# Side-chain substitutions in a minibinder against a Siphovirus Gp157 family protein

The starting design was an 87-residue helical minibinder set against the helices of a Siphovirus Gp157 family protein from Staphylococcaceae.

Target sequence: MTQLSIQQAIFLISTLRQQLNRELQKFHSEYRTPIAVNSKTIVTAEKSQKVIDSLAKIDQLKHDIVALKTAIHLKNSATDIADGTTASDMLEQLKLERKIIEDLQNYTEFGYGQERIKTVAGVGVVEEGIIEEDRVNRYIEELEAAANVKSMTVDQFNSTTMIDVALKTQ

Starting binder: SPTREELMQFADRLRGKVYAIFFYNDVELTDEQMQALQRILAKIRDAAKNGVAKEKLTERLLAYLKPFLRKSGLERYYKQFASTLRR

Here is the predicted structure of the unmutated complex.
Amino acid sequence: MTQLSIQQAIFLISTLRQQLNRELQKFHSEYRTPIAVNSKTIVTAEKSQKVIDSLAKIDQLKHDIVALKTAIHLKNSATDIADGTTASDMLEQLKLERKIIEDLQNYTEFGYGQERIKTVAGVGVVEEGIIEEDRVNRYIEELEAAANVKSMTVDQFNSTTMIDVALKTQ
Amino acid sequence: SPTREELMQFADRLRGKVYAIFFYNDVELTDEQMQALQRILAKIRDAAKNGVAKEKLTERLLAYLKPFLRKSGLERYYKQFASTLRR
């Protein structure tokens, strides 16, 4: 068993994915090897075994990436990061809150008392913000402040929370 | 003033935050995108090695990330990068 912080595990996953990509490229270059030159066979059992060993390495890298991701998600789901809130729950709240903030900022193009005239099905329609822009801005600001606190809490959690993972490549 | 070693550790923490943002948004970069990201992160680590202040490191990283995210179809995440890396 290897002990890592969640932050270290996330970084290791990225490293292992790069190694996996390199190993897959290595397999590609070695699998289609010249077996004969001028009607003489040049391939050896050693070359074949090297390609087989590459597949074993690919399997080990795959195992470790899956094991790390699974351990992170299990830890996030089982651990309270705040009273009654798991790390997984806070991460979902953050994702949704960021989406809401973005959409509200984009959708409040016209404030209270700012008219827009449109044609809908051949009829002129007047549109405007039906509540004050300051009310929407205060809601957005409060949501942003809460999301920023959650983001800082998650950053600290990732840096200080340890997981135990059985790794084949480390 | 922070030492060069402290600045490089700060750059490494910025890198960790960048990877975490992609990880938790379920974003898997292509090999080309990963190589481009690694070049950006290497530039920031080199700047830290040369004594560039923490605030300048953060703003340079954001300046490099913005066109990278736009080219990658990931510009929607820029605000998350900005708010996370600037604190």
């Amino acid at each position: 068993m290897t002990q890592l912080s969640i932050q270290q595990a996330i970084f290791l996953i990225s490293t292992l994915r790069q190694q996996l990509n390199r190993e897959l490229q290595k397999f590609h270059s070695e699998y289609r090897t010249p077996i004969a030159v001028n009607s003489k066979t040049i391939v050896t059992a050693e070359k074949s075994q090297k390609v087989i060993d590459s597949l074993a390495k690919i399997d080990q890298l795959k195992h470790d990436i899956v094991a790390l991701k699974t351990a992170i998600h299990l830890k996030n789901s089982a651990t309270d990061i705040a009273d009654g809130t798991t790390a997984s729950d806070m991460l979902e709240q953050l994702k949704l809150e960021r989406k809401i903030i973005e959409d509200l900022q984009n959708y409040t193009e016209f404030g209270y008392g700012q008219e827009r005239i449109k044609t809908v099905a051949g009829v002129g329609v007047v549109e405007e913000g039906i509540i004050e822009e300051d009310r929407v801005n205060r809601y957005i600001e409060e949501l942003e402040a809460a999301a920023n606190v959650k983001s800082m809490t998650v950053d600290q959690f990732n840096s200080t929370t340890m997981i135990d993972v059985a790794l084949k490549t480390q | 003033s922070p030492t060069r070693e402290e600045l490089m550790q700060f750059a490494d923490r910025l890198r960790g935050k960048v990877y975490a943002i992609f990880f938790y948004n379920d974003v898997e970069l292509t090999d080309e995108q990963m190589q481009a990201l690694q070049r950006i992160l290497a530039k920031i680590r080199d700047a830290a090695k040369n004594g560039v202040a923490k605030e300048k490191l953060t703003e340079r990283l954001l300046a490099y990330l913005k066109p990278f995210l736009r080219k990658s179809g990931l510009e929607r995440y820029y605000k998350q990068f900005a708010s996370t890396l600037r604190r």

The binder's first helix laid R15, Y19, F23 and Y24 across a largely hydrophobic surface that included target I10, F11, I13, I72 and L91. Helix 2 met target Q18 and N21, while helix 4 and the tail reached target R98, Q105, M152 and D155. All structures and binding effects here were computed, not measured.

## Design 1: R15K and Y24M

Both substitutions fell in helix 1. Binder R15 had rested on target F11, while Y24 lay against target I10 and L91 and hydrogen-bonded to N76 and N158. Once they were made, the binder was predicted to hold the target far more loosely than the starting design did.

No reliable binding arrangement emerged. Methionine lacks tyrosine's ring and hydroxyl, a plausible cost, although R15K may have contributed.

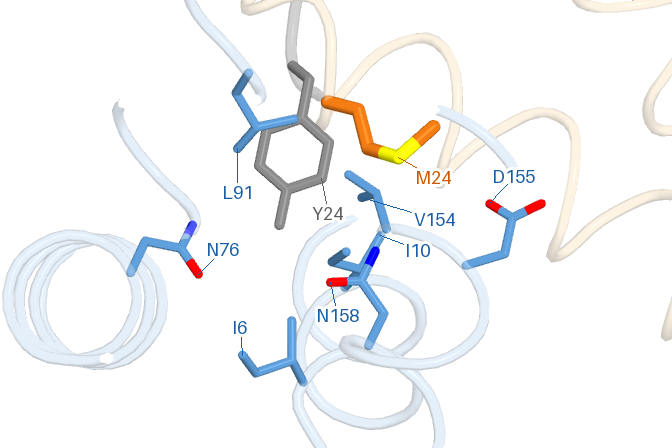
Y24M, with the old side chain in gray, the new one in orange, and target residues including I10, N76, L91 and N158 in blue. These views use one predicted model apiece and draw its polar contacts as dashes; the discussion ignores those that don't recur across predictions.

## Design 2: Y24F and E28W

This pair removed the hydroxyl of binder Y24 and replaced loop residue E28, which had touched target R17 and formed a salt bridge with target K69. In this variant, predicted binding was weaker than in the running best, still the starting design.

Its position on the target was uncertain. Keeping the ring at 24 may have limited the damage, but both substitutions took away polar groups that had partners.

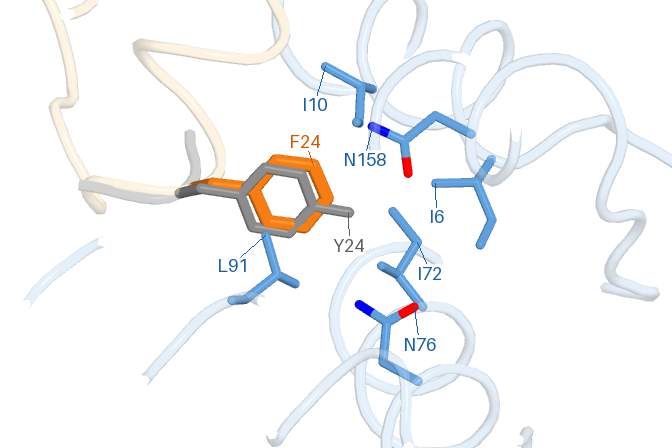
Y24F beside target I10, I72, N76, L91 and N158.

## Design 3: G16A, Y19R, Q38R and Q80H

The backbone of binder G16 had hydrogen-bonded to target Q7, and Y19 had covered target F11 and S14. Binder Q38 had bonded to target Q18, and Q80 had leaned on target R98. With all four applied, predicted binding went down sharply.

The new contacts could not be assigned. Crowding at position 16 or a charge replacing the ring at 19 might have been responsible, but neither was tested alone.

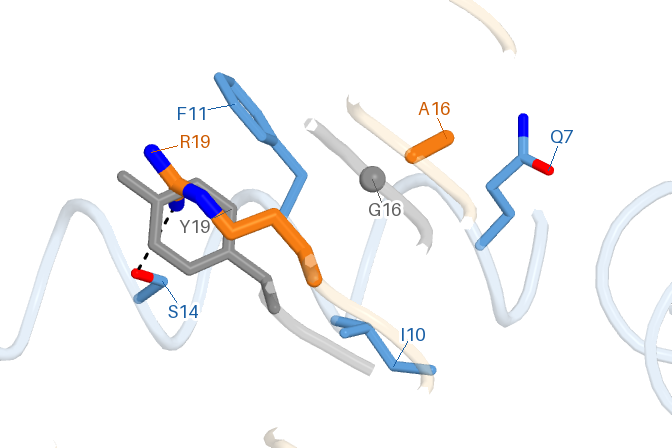
Y19R and G16A with target Q7, I10, F11 and S14.

## Design 4: A20R and Y24R

Binder A20 had only grazed target Q7 and I10, one helical turn from where Y24 met target I10 and L91. Once both became arginine, the modelled binder held the target much more loosely.

It found no convincing placement. Two long, charged side chains probably suited this hydrophobic patch poorly.

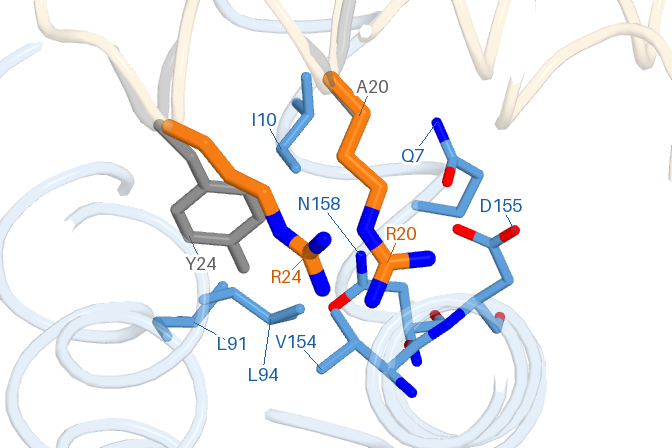
Y24R and A20R, laid onto the earlier design's pose, near target Q7, I10, L91 and D155.

## Design 5: Y24I and R76K

Binder Y24, the partner of target N76 and N158, was changed along with R76 in helix 4, which had brushed target E102. In this variant, the computed association was far weaker than in the running best.

The complex was poorly defined. Isoleucine is shorter than tyrosine and has no side-chain hydrogen bond to offer, making it a likelier cause than the conservative R76K.

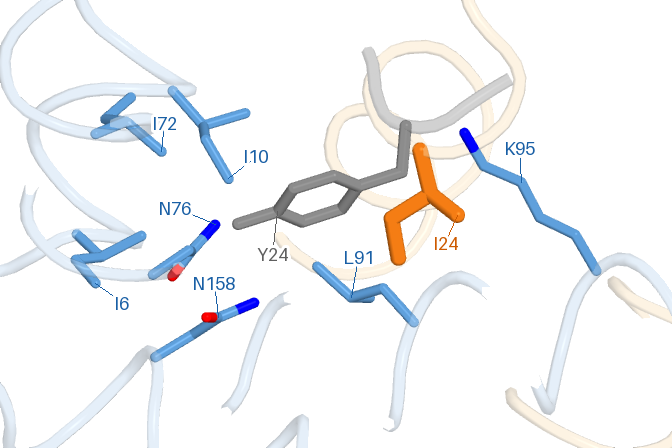
Y24I among target I10, I72, N76, L91 and N158.

## Design 6: R13N

Binder R13, in helix 1, had no consistent contact with the target. When R13N was applied, predicted binding went up, and this became the running best.

The asparagine only skimmed target Q7, and binder Y24 lost its hydrogen bond to target N158. The gain belonged to this one substitution, but the contacts did not explain it.

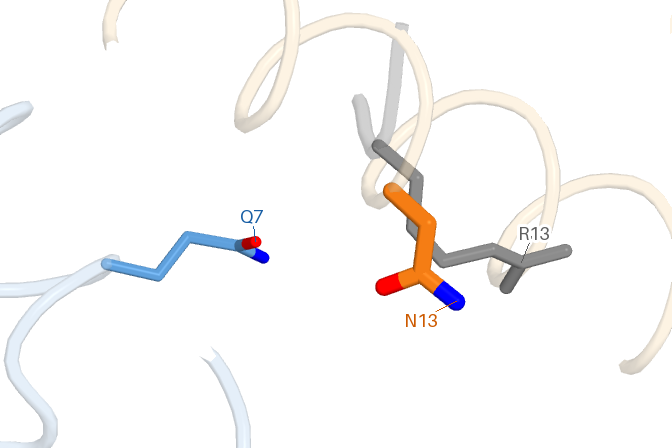
R13N next to target Q7.

## Design 7: K17S and Y24Q

With R13N carried forward, binder K17 formed a salt bridge with target D155, and Y24 still met target I10, L91 and N76. Once K17S and Y24Q were introduced, the binder was expected to bind far more loosely.

No dependable complex formed in the prediction. Serine cannot keep the salt bridge and glutamine offers little hydrophobic surface, so either could have hurt.

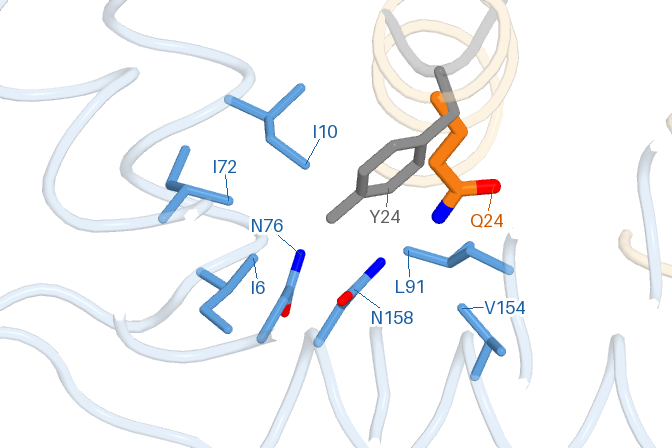
Y24Q with target I10, I72, N76 and L91.

## Design 8: F23I

Binder F23, in helix 1, had nestled among target I10, I13, K69, I72 and H73. In the F23I variant, predicted binding was much weaker than in the running best.

The binder could no longer be placed with confidence. Hydrophobicity alone was apparently insufficient here, and the site probably needed the reach and flat face of a ring.

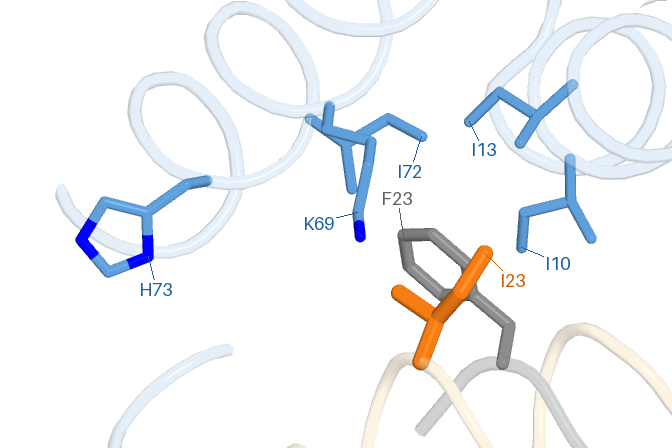
F23I amid target I10, I13, K69, I72 and H73.

## Design 9: K17E, F23R, E28P and K79R

Binder K17 had paired with target D155, and binder E28 with target R17. F23 had occupied the site around target I13 and I72, and K79 had hydrogen-bonded to target Q105. With these substitutions applied, computed binding fell steeply.

The arrangement was unresolved. Removing the ring at 23 could have sufficed, but K17E also put an acid where it would face another, and proline removed the charge at 28.

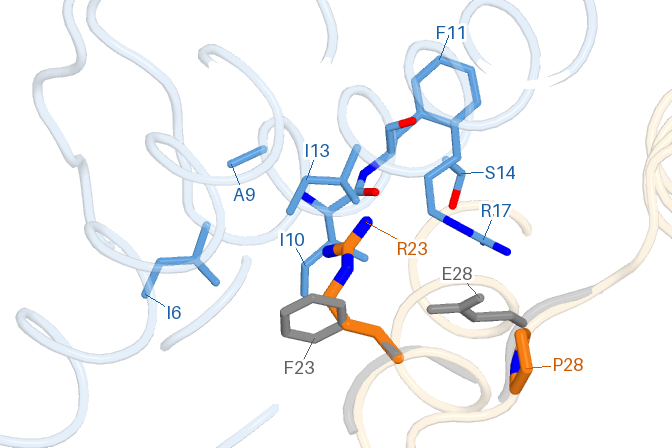
F23R and E28P, overlaid on the earlier design's pose, with target I10, F11, I13, S14 and R17.

## Design 10: A20K, E28W, L29S and Q80E

Binder A20 had lightly touched target I10 and N158. In the loop, E28 had paired with target R17 and L29 had grazed it, while Q80 rested on target R98. Once all four were changed, the binder was predicted to bind far more loosely.

Yet binder K20 gained a salt bridge to target D155 and a hydrogen bond to S151. Binder E80 paired with target R98, W28 lay on target R17, and the S29 backbone bonded to target N21. Against that, K20 sat near the like charge of target R98, and binder R15, F23 and D31 lost contacts with target F11, H73 and N21, respectively. Those costs may have outweighed the new salt bridges.

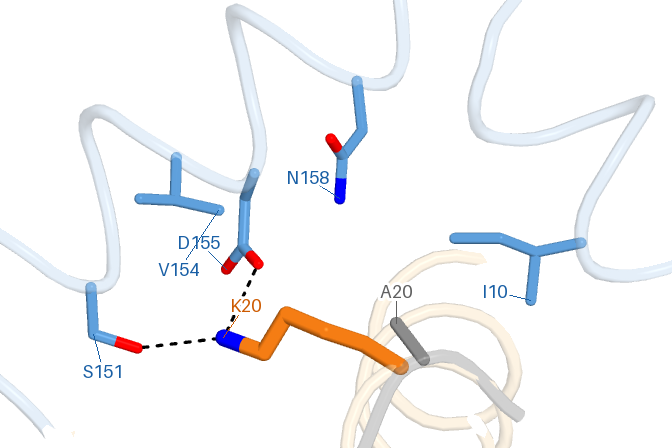
A20K near target I10, S151, V154, D155 and N158.

## Design 11: A20D and Y24N

Binder A20 and Y24 had both bordered target I10, with Y24 also reaching target L91 and N76. In this variant, the modelled interaction was far weaker than in the running best.

There was no trustworthy placement to inspect. Short, strongly polar side chains would likely be costly to bury beside target I10.

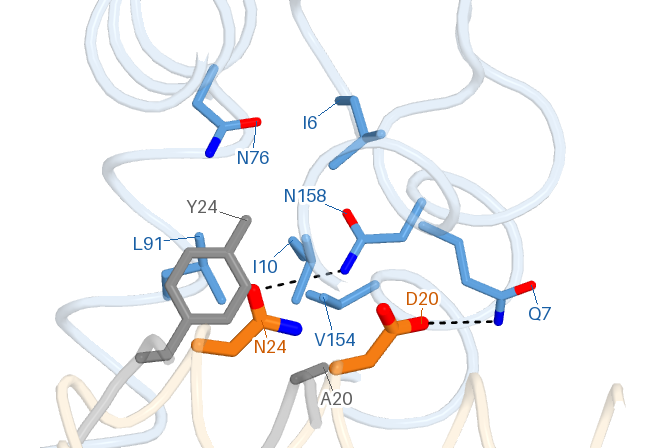
Y24N and A20D with target Q7, I10, N76 and L91.

## Design 12: A53P and R70E

Neither binder A53, in a loop, nor R70, in helix 3, had made lasting contact with the target. When both were replaced, predicted binding stayed about flat, and the pair was not kept.

The new residues also stayed off the interface, which probably explained the indifference.

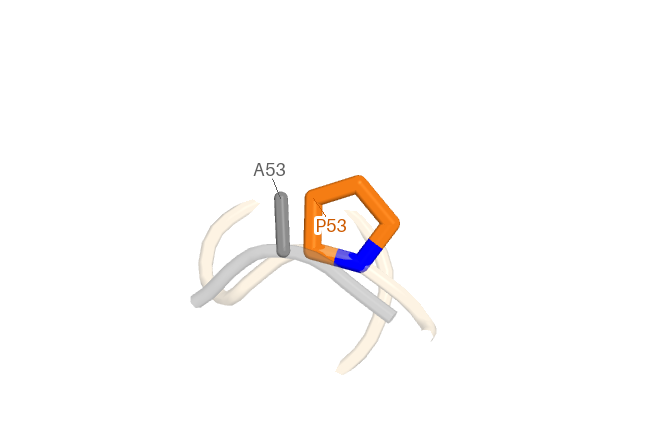
A53P, with no target residue close enough to be drawn.

## Design 13: R87I

The binder's last residue, R87, had lain against target N148, S151 and M152, hydrogen-bonding to S151 and forming a salt bridge with D155. Once it became isoleucine, the binder was predicted to bind about as before, so the running best stood.

I87 still touched target N148 and M152, and binder T84 gained a hydrogen bond to target R98. The arginine's polar contacts seemed dispensable, or were offset by that bond.

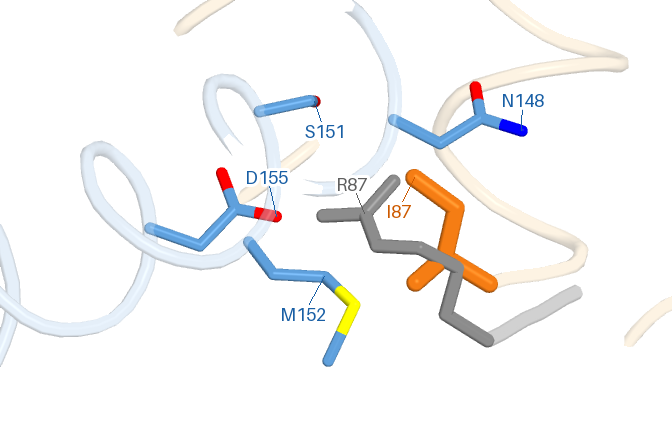
R87I beside target N148, S151, M152 and D155.

## Design 14: F23V

This substitution shrank binder F23, whose ring had spanned target I10, I13, K69, I72 and H73. In the F23V variant, computed binding was much weaker than in the running best.

As with isoleucine, no clear binding mode remained. A small, branched side chain presumably could not fill the space between these target residues.

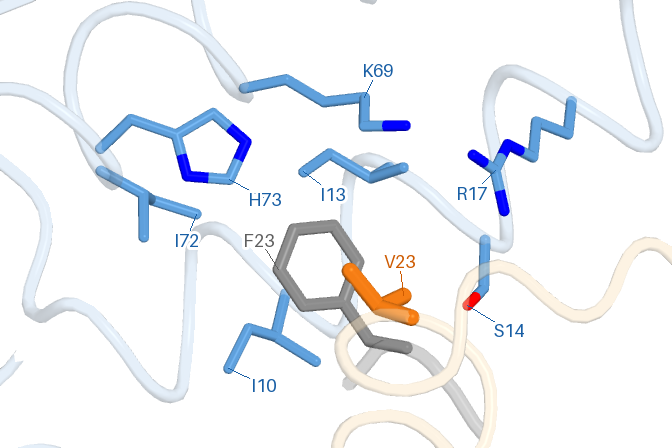
F23V with target I10, I13, K69, I72 and H73.

## Design 15: K17R and F81H

Binder K17 had formed a salt bridge with target D155, whereas F81 in helix 4 had no regular target partner. With both substitutions applied, predicted binding rose, and they joined R13N in the running best.

Binder R17 kept the salt bridge, and H81 just reached target R98. Binder Y24 regained its bond to target N158, and S83 and T84 bonded to target N148, while R87 let go of target S151 and D155. Helix 4 may have settled differently, but the credit could not be divided between the two substitutions.

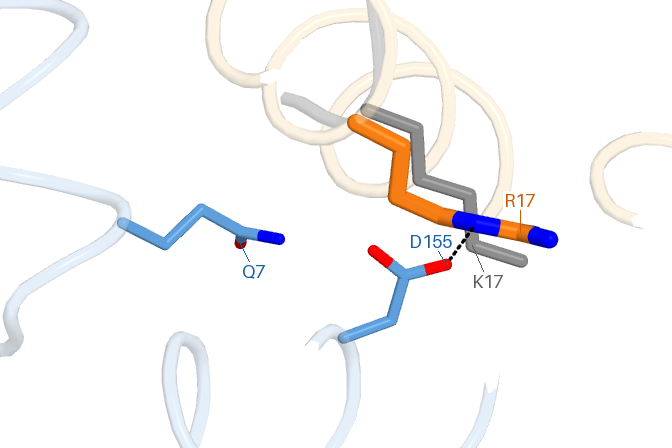
K17R with target Q7 and D155.

## Design 16: N13Y, E28W, D31T and Q80E

In the new running best, binder N13 hydrogen-bonded to target Q7 and D31 to target N21. Binder E28 paired with target R17, and Q80 touched target R98. Once these four were replaced, the binder was expected to hold on far more loosely.

Y13 only brushed target Q7, D155 and S159, W28 touched target R17 without a salt bridge, and T31 had no stable partner. E80 sat near the like charge of target E102, and binder Y24 lost its bond to target N76. Several polar losses probably added up.

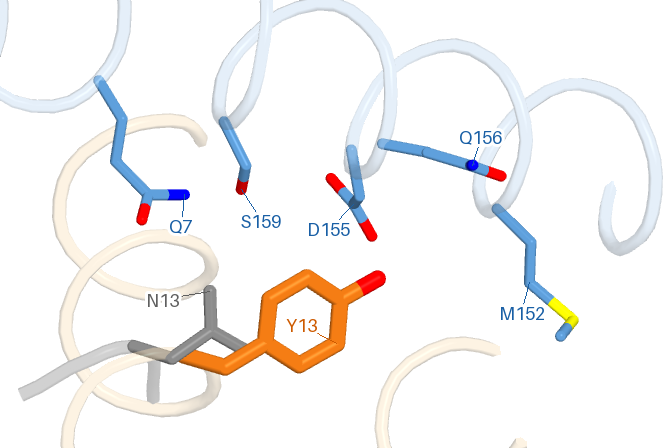
N13Y near target Q7, M152, D155, Q156 and S159.

## Design 17: F23Y, Q80H, S83P and R87Q

Binder F23 had filled the site around target I13 and I72. Toward the binder's C-terminus, Q80 had touched target R98, S83 had hydrogen-bonded to target N148, and R87 had rested on target M152. In this variant, predicted binding was stronger than in the running best, and all four substitutions were kept.

Y23 retained the ring's contacts except target H73. H80 lay against target R98 and bonded to it through the backbone, P83 only grazed target N148, and Q87 stayed on target M152. Binder H81 gained a hydrogen bond to target R98 and T84 settled against target M152, while Y24 lost its bond to target N158. A better-seated helix 4 was a plausible explanation, though no substitution was isolated.

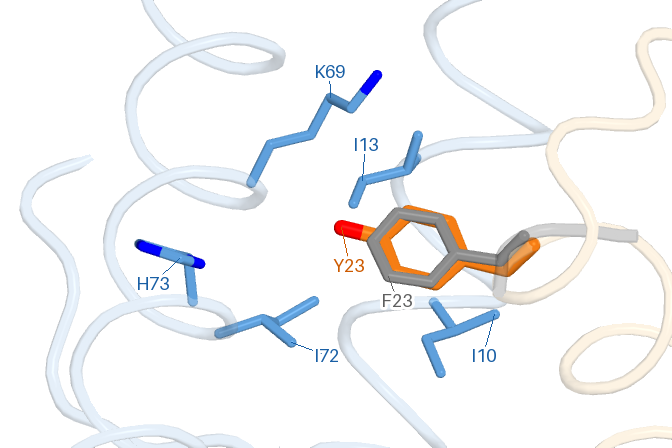
F23Y among target I10, I13, K69, I72 and H73.

## The resulting binder

Design 17 was the best overall, with predicted binding far stronger than at the start. It carried R13N, K17R, F23Y, Q80H, F81H, S83P and R87Q.

Final binder: SPTREELMQFADNLRGRVYAIFYYNDVELTDEQMQALQRILAKIRDAAKNGVAKEKLTERLLAYLKPFLRKSGLERYYKHHAPTLRQ

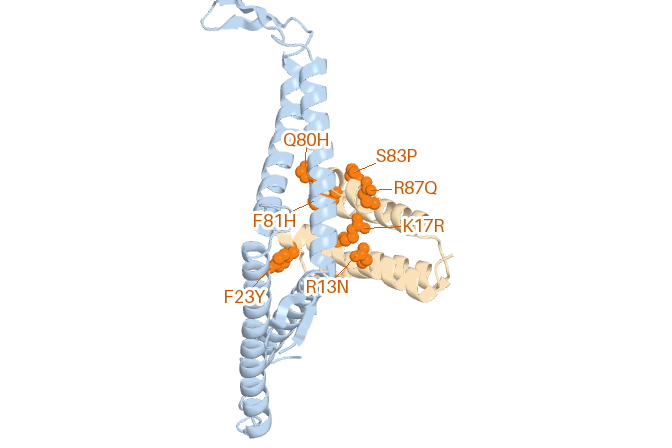
The whole final complex, with the target in pale blue, the binder in pale orange, and side chains that differ from the start as orange spheres.

## What this target wants from a binder

The predictions favored two aromatic residues on binder helix 1. Position 23 accepted phenylalanine or tyrosine against target I10, I13, K69 and I72, whereas isoleucine or valine alone caused large losses. Position 24 did best as tyrosine, touching target I10 and L91 and bonding to N76, while its bond to target N158 appeared optional. Every design replacing it fared worse, though each carried a second substitution.

Around that core, the favored binder had asparagine at 13 by target Q7, a positive residue at 17 for target D155, tyrosine at 19 on target F11, a small residue at 20, and glutamate at 28 for target R17. On helix 4, histidines at 80 and 81 met target R98, and T84 met target S151 and M152. Position 87 tolerated varied chemistry. Most of these preferences rested on combined substitutions.

The predictions argued against removing either central ring and, less directly, against charge at binder position 20, tryptophan at 28 or glutamate at 80. Extra salt bridges did not guarantee stronger predicted binding.